# Minibinder substitutions against a Desulfitobacterium translational repressor

The target was the cytotoxic translational repressor of a toxin-antitoxin stability system from Desulfitobacterium.

Target sequence: MNEFQKEGECVYLVLMTKTADRELNKLPSDIRHKIESSILGLKTWQGNIIKLSGTKNEYRLREGKYRVLFILENGTLYIAGIDDRKDVYRKRG

Starting binder sequence: QRRTATFRVWLRGLDGKPEKVSREQVARAARVIAKHGIPIADVDEFARAINSAPLRGKYVTVEVPIQ

The two are predicted to dock like this:
């Protein structure tokens, strides 16, 4: 349980880069809507969440064959990538 | 020579209405974003952009300078 959930705080900002947004918009509409709904569920820590080994605050949200790489820190939910590959952050440098 | 980054930002309050973000919330977000490779040049400008952008459904889209 992270500190903001311990004190009852909610995620205040959900942000994604234009690149992540573009990746999401490439998907068929039914899959895109499911992923968008799952991302919003992260505001209350809902979903199939896997913490990335050897990192702080980096996670994956699994939705079907897709993985959403996100960072959750200090009330900020930052969407870094959406892909069916394991190592999305390396593609962004 | 001006470099920018673009973000989609969701601004839902507890009652489903959009809420303005505080400078402090944006400063915390900017630090997270900077740790991951996008250093925001001006937090006050970022906050103003978020708070003044037209709402499209549940989010705003903002373009802000980066360092």
């Amino acid at each position: 349980m992270n500190e903001f959930q311990k004190e009852g705080e909610c995620v205040y900002l959900v942000l994604m880069t234009k690149t992540a947004d573009r990746e999401l918009n490439k998907l068929p509409s039914d899959i895109r809507h499911k992923i968008e709904s799952s991302i919003l569920g992260l505001k209350t820590w809902q979903g199939n969440i896997i913490k990335l080994s050897g990192t702080k605050n980096e996670y994956r949200l699994r939705e079907g064959k897709y993985r959403v790489l996100f960072i959750l820190e200090n009330g900020t939910l930052y969407i870094a990538g959406i892909d069916d590959r394991k190592d999305v952050y390396r593609k962004r440098g | 020579q001006r470099r920018t980054a673009t973000f989609r930002v969701w601004l839902r309050g507890l009652d489903g209405k959009p809420e303005k973000v505080s400078r402090e919330q944006v400063a915390r977000a900017a630090r997270v974003i900077a740790k991951h490779g996008i250093p925001i040049a001006d937090v006050d400008e970022f906050a103003r952009a978020i708070n003044s952008a037209p709402l499209r459904g549940k989010y705003v889209t903002v373009e802000v300078p980066i360092q």

All structures and binding outcomes here were predictions, with no experimental measurements behind them.

1. The F7L/R8Y mutant was predicted to bind about as well as the starting design, which remained the incumbent. In the binder's first strand, F7 had rested on target T17, whereas leucine only grazed target M16. Tyrosine at position 8 kept the backbone pairing with target M16 and traded a salt bridge to target D21 for packing against target M16, T17, K18 and D21. Gains and losses may have cancelled.

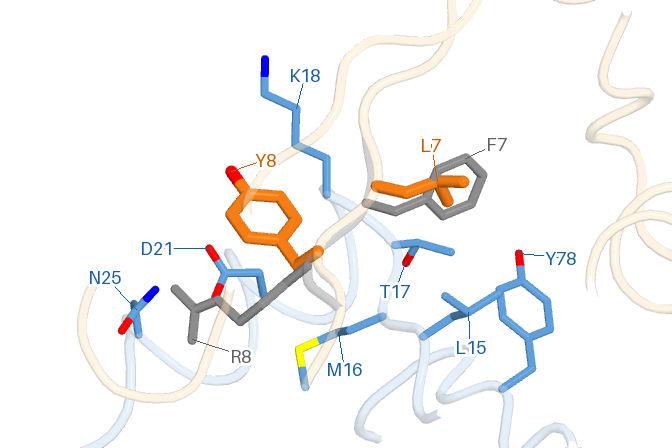
R8Y and F7L near target M16, T17, K18 and D21, with old side chains gray, new ones orange and target residues blue. The close-ups each come from a single predicted structure, whose polar contacts are dashed; the text counts only contacts that most of the models share.

2. Introduced together, F7I and W10I were a large setback for predicted binding. The binder's first strand had set F7 against target T17 and W10 against target V14, M16 and L40. With both aromatic rings replaced by smaller, branched side chains, no reliable bound arrangement emerged, so neither substitution could be singled out.

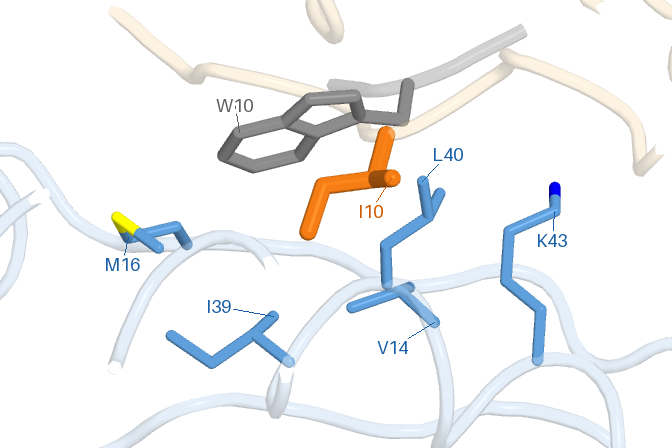
W10I beside target V14, M16, L40 and K43.

3. W10P and R31E favored binding in the model, and this mutant became the incumbent. Proline has no amide hydrogen, and binder position 10 lost its backbone pairing with target V14, but it still lay against that residue and gained a backbone hydrogen bond to target K43. In the first helix, E31 brushed target N74, where arginine had made no lasting contact. Binder E19 also formed a salt bridge with target K43, so better engagement of that lysine may have helped.

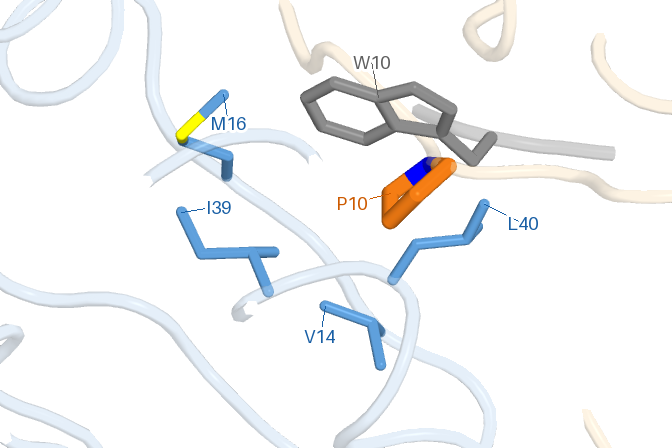
W10P near target V14, M16, I39 and L40.

4. E24D with Q25L was a probable impairment to binding. In the binder's first helix, position 24 made no persistent target contact with either acid. Q25 had skimmed target V11, L13 and T76, and leucine settled against target L13. That apparently reasonable hydrophobic contact did not explain the decline.

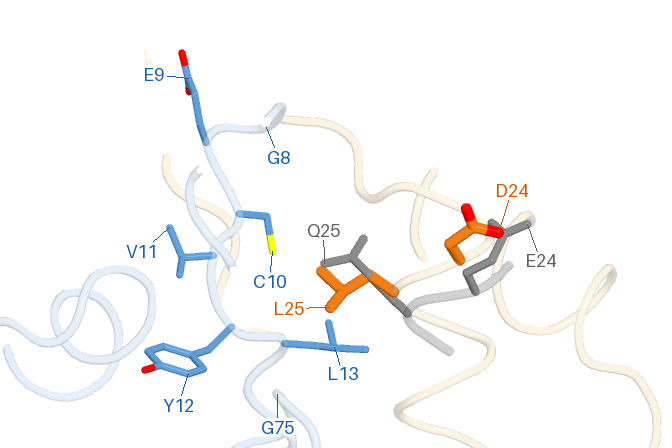
Q25L and E24D with target V11, Y12 and L13.

5. Carrying P10R and I33V, the binder was expected to attach about as firmly as the incumbent, which was retained. Arginine restored strand pairing with target V14 but brought a positive charge close to target K43, whose salt bridge with binder E19 disappeared. In the first helix, the shorter valine kept contact with target Y78 but lost target L15. New packing elsewhere, on target Y12 and Y78, may have helped offset these costs.

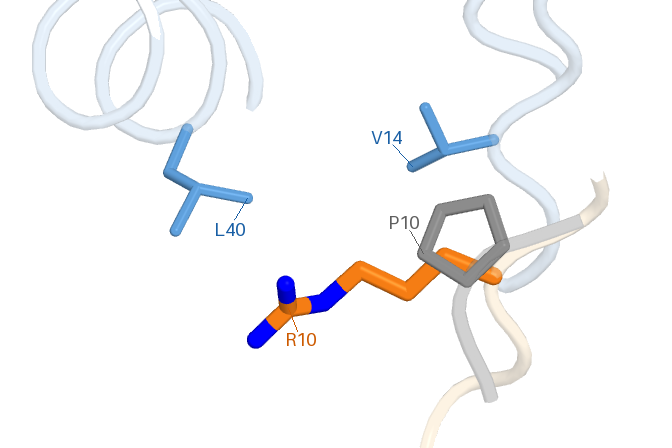
P10R near target V14 and L40, with the old binder laid onto the new pose.

6. The I33H/Y59P mutant was likely to bind far less avidly than the incumbent. Histidine hydrogen-bonded to target Y78 but gave up isoleucine's contact with target L15. In the binder's second strand, Y59 had lain against target M16 and E36 and hydrogen-bonded to the latter's backbone. Proline kept none of this and may also have distorted the strand.

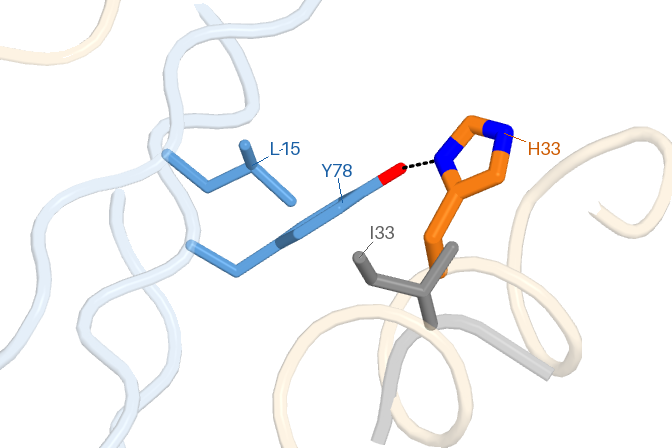
I33H beside target L15 and Y78.

7. Introduced into the incumbent, E19L and F46W were a major setback for computed binding. Leucine in the binder's loop could not replace the salt bridge from E19 to target K43. In the second helix, tryptophan pressed on target L15, which phenylalanine had only grazed, while binder I33 lost its hold there. Both the missing charge and crowding were plausible causes.

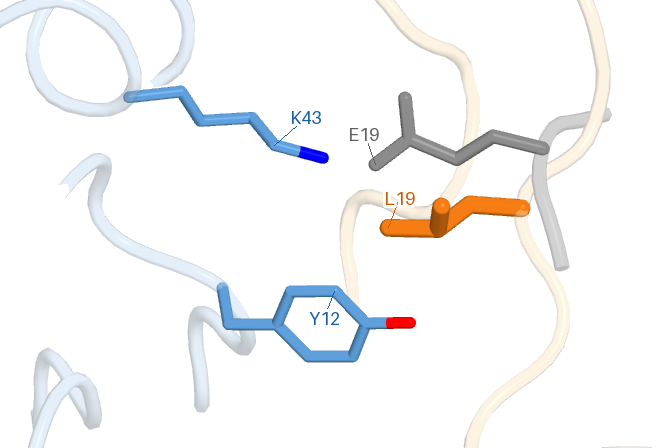
E19L near target Y12 and K43.

8. F7N and F46L strongly disfavored predicted binding. Binder F7 had rested against target L15, and F46 had touched it lightly. The mutant could not be placed dependably on the target. Shrinking both side chains and making one polar may have weakened the hydrophobic packing that supported this face of the binder.

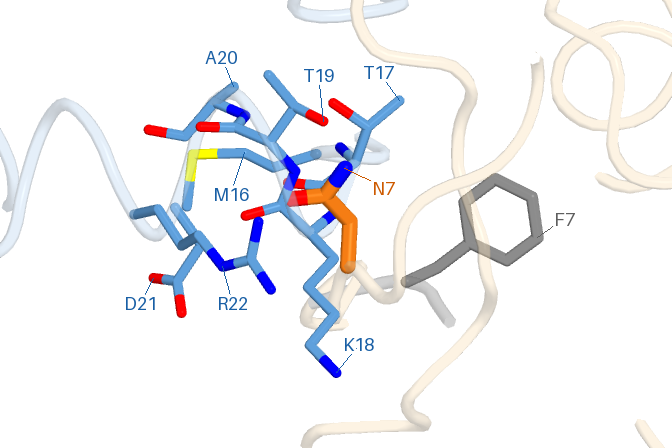
F7N near target M16, T17 and K18, with the mutant laid onto the earlier design's pose.

9. F7V with E19Y was a probable severe impairment. The substitutions removed the binder ring that met target L15 and the loop charge that paired with target K43. No trustworthy complex was obtained, leaving the contribution of each unresolved.

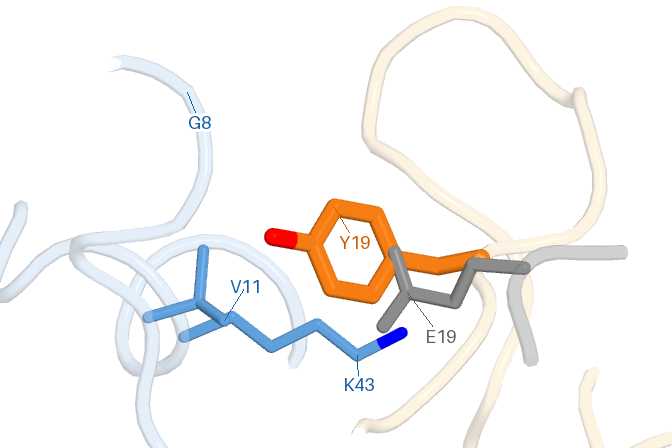
E19Y with target G8, V11 and K43.

10. Carrying R12I and I33P, the binder was predicted to attach far more firmly, and this mutant became the incumbent. Local contacts hardly changed: loop position 12 still skimmed target L40 and K43, and proline met target L15 and Y78 as isoleucine had. Elsewhere, binder P10 gained packing on target K43, Q25 on target L13, and R28 a backbone hydrogen bond to target N74, while V9 left target L15. Proline may have reseated the first helix, but neither substitution was tested alone.

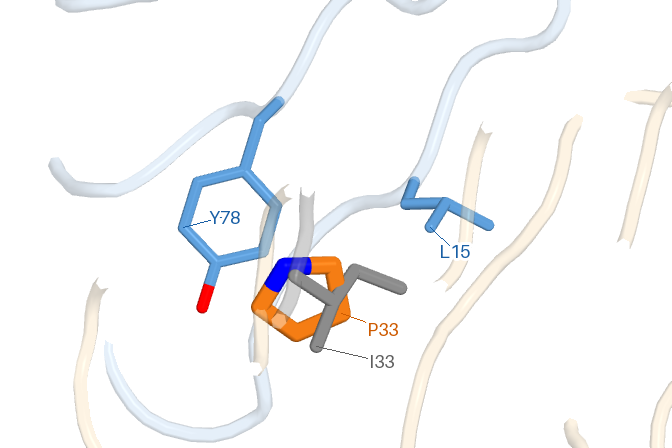
I33P beside target L15 and Y78.

11. The R8K/A29I mutant was expected to bind far less avidly than the incumbent. Binder R8 had formed salt bridges with target D21 and E36, and A29 in the first helix had sat against target T76. The mutant had no well-defined placement. Lysine may have been unable to span both acids, or isoleucine may have overfilled the space alanine occupied.

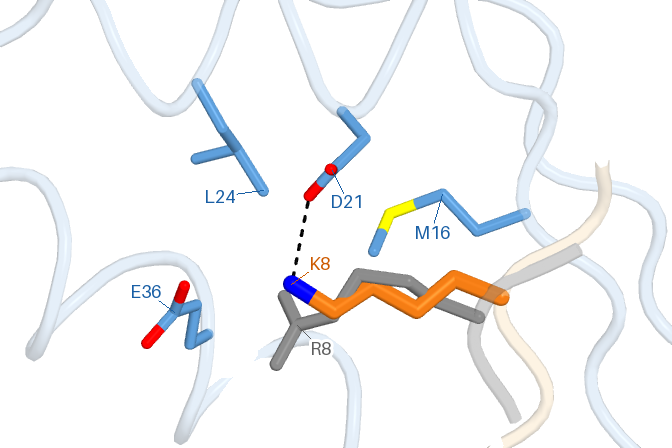
R8K among target M16, D21, L24 and E36.

12. Introduced together, R8Y and E31R were a setback for modelled binding. Tyrosine kept the backbone pairing with target M16 and hydrogen-bonded to target D21, but the salt bridges were lost, as were the contacts of binder Y59 with target E36. At position 31, a hydrogen bond to target N74 faded to a glancing touch. R8Y had been tolerated in mutant 1, so the decline could have reflected E31R or the changed background.

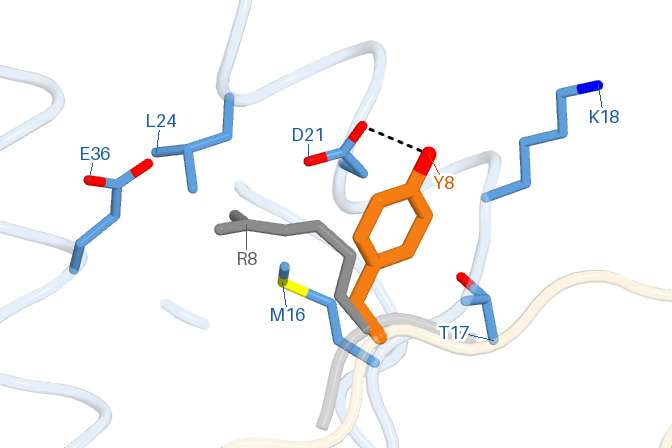
R8Y near target M16, K18, D21 and E36.

13. L14I and E19R within the binder's loop strongly disfavored binding in the prediction. Position 14 merely exchanged a faint contact with target T44 for one with target L40. Reversing the charge at position 19 broke the salt bridge to target K43, and binder P10 also lost its grip on that lysine, making E19R the likelier cause.

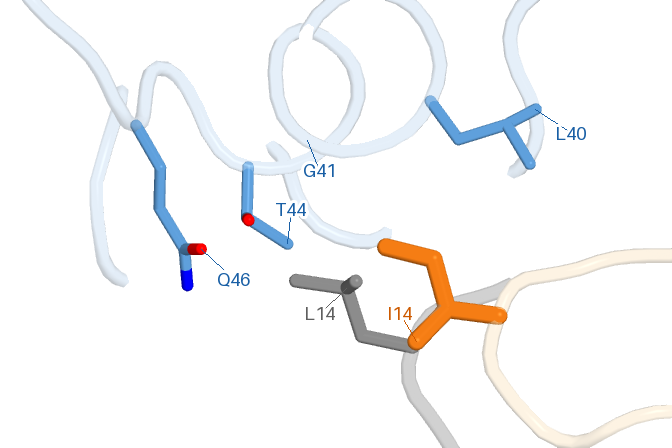
L14I with target L40, G41, T44 and Q46.

14. I12L with P33S was a probable wash, and the incumbent stayed. Binder L12 lay against target L40 and took over from P10 the backbone hydrogen bond to target K43. Serine lost proline's packing on target L15 and scarcely reached target Y78, but binder F7 now met target L15 and T17. Other residues appeared to compensate, so proline at 33 was not essential in this combination.

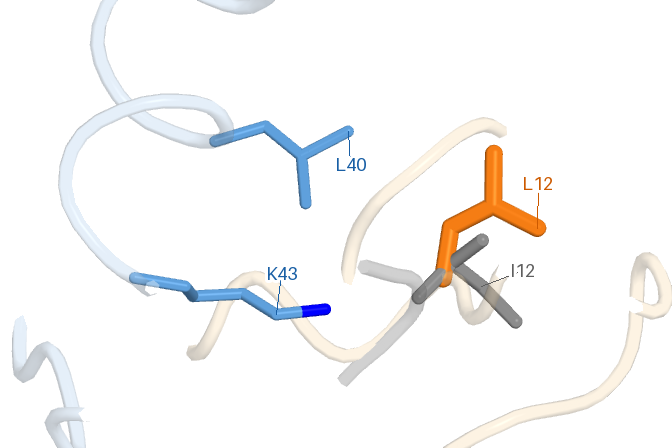
I12L beside target L40 and K43.

15. Carrying P10K and R28N, the binder was expected to attach less firmly. Lysine regained backbone pairing with target V14 but lost proline's packing on target V14, L40 and K43. Binder E19 lost its salt bridge, and asparagine did not retain the backbone hydrogen bond from position 28 to target N74. Longer strand pairing, now including binder I12 with target Y12, apparently did not repay these losses.

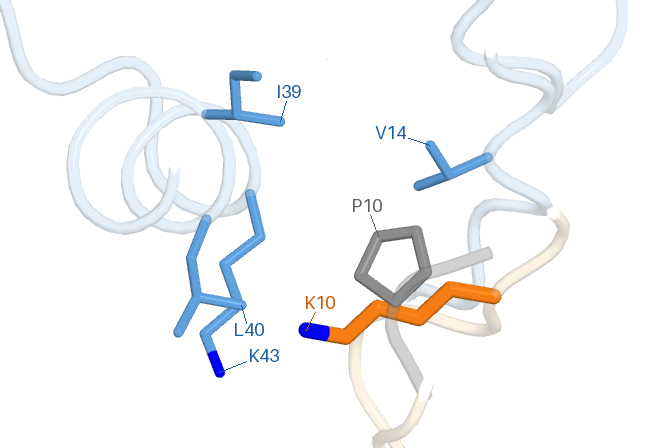
P10K near target V14, I39, L40 and K43.

16. The F7L/E19K mutant was likely to bind far less avidly than the incumbent. Binder F7 had only brushed target L15, M16, T17 and Y78, whereas E19 had paired with target K43. No dependable bound structure emerged. Since F7L had been tolerated in mutant 1, suspicion fell mainly on the charge reversal.

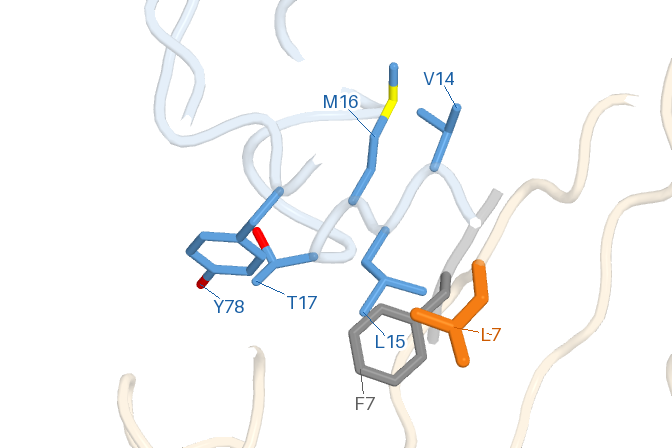
F7L with target L15, M16, T17 and Y78.

17. Introduced into the binder's first helix, R28K and V32A were a setback for predicted binding. Lysine leaned on target N74 without the earlier backbone hydrogen bond. Alanine still met target E73 and Y78 but no longer reached target T76, and binder Q25 lost its packing on target L13. The helix may have sat less snugly.

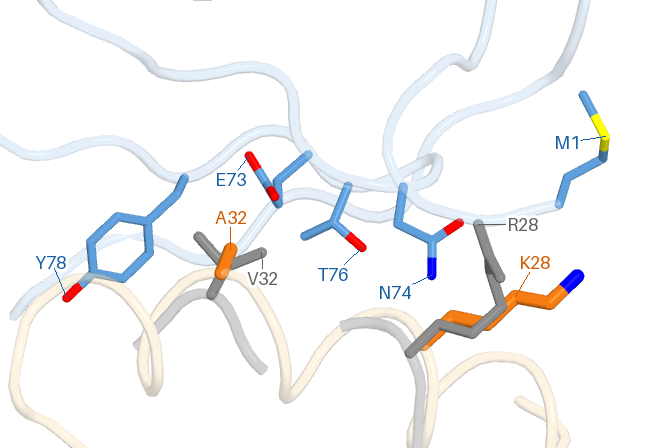
V32A and R28K near target E73, N74, T76 and Y78.

18. L14A and F46M had a roughly neutral influence on computed binding and were not carried forward. Alanine in the binder's loop gave up only a marginal touch on target T44. In the second helix, methionine, flexible and hydrophobic, covered target L15 as phenylalanine had, which probably explained the tolerance.

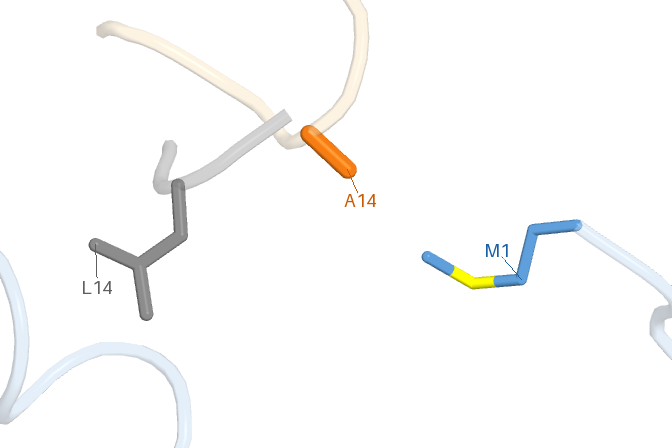
L14A with target M1, the old binder laid onto the new pose.

19. P10G with E19I was a probable large impairment. Glycine paired with the backbone of target V14 but had no side chain to cover target V14, L40 and K43. Isoleucine made no sustained contact, so target K43 lost both its hydrogen bond from binder position 10 and its salt bridge from position 19. Glycine's flexibility may have added to the cost.

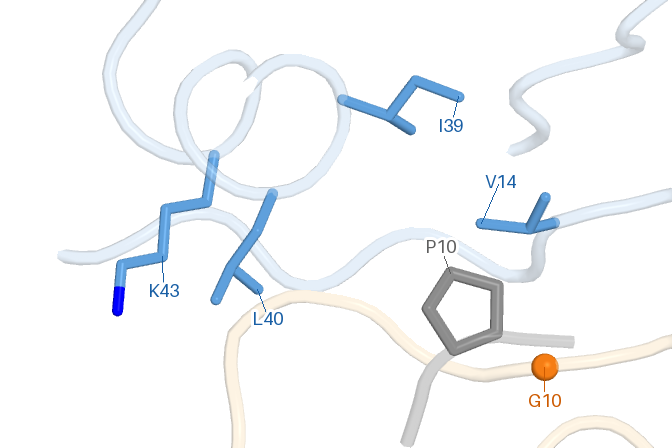
P10G beside target V14, I39, L40 and K43.

The best design overall was mutant 10, which carried W10P, R12I, R31E and I33P and was predicted to bind far better than the starting design.

Final binder sequence: QRRTATFRVPLIGLDGKPEKVSREQVARAAEVPAKHGIPIADVDEFARAINSAPLRGKYVTVEVPIQ

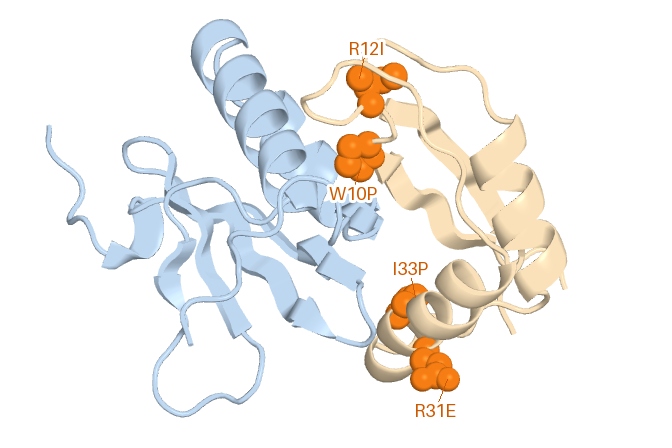
The whole final complex, with the target pale blue, the binder pale orange and the side chains that differ from the start as orange spheres.

The predictions favored a binder whose first strand paired with the target's backbone, through T6 with target K18 and R8 with target M16. Arginine suited position 8, where it reached target D21 and E36. Proline at 10 covered target V14, L40 and K43, and no mutant that restored backbone pairing there was an improvement. Glutamate was favored at loop position 19, opposite target K43. Every mutant replacing it fared far worse, although each carried another substitution and mutant 5 lost the salt bridge without a net penalty.

Along the binder's first helix, the predictions favored R28 and E31 beside target N74, a small A29 against target T76, and compact nonpolar residues at 32 and 33 over the patch formed by target L15, T76 and Y78, though serine at 33 was tolerated. Binder K35 paired with target E73 and H36 rested on target I71 and Y78, but neither was varied. Phenylalanine or methionine at 46 covered target L15, and tyrosine at 59 spanned target M16, E36 and L40.

Because substitutions came in pairs, the cautions were inferences. The predictions argued against removing the acid at binder position 19, adding bulk at 29 or 46, trimming 32, putting proline at 59, or replacing F7 with asparagine, valine or isoleucine.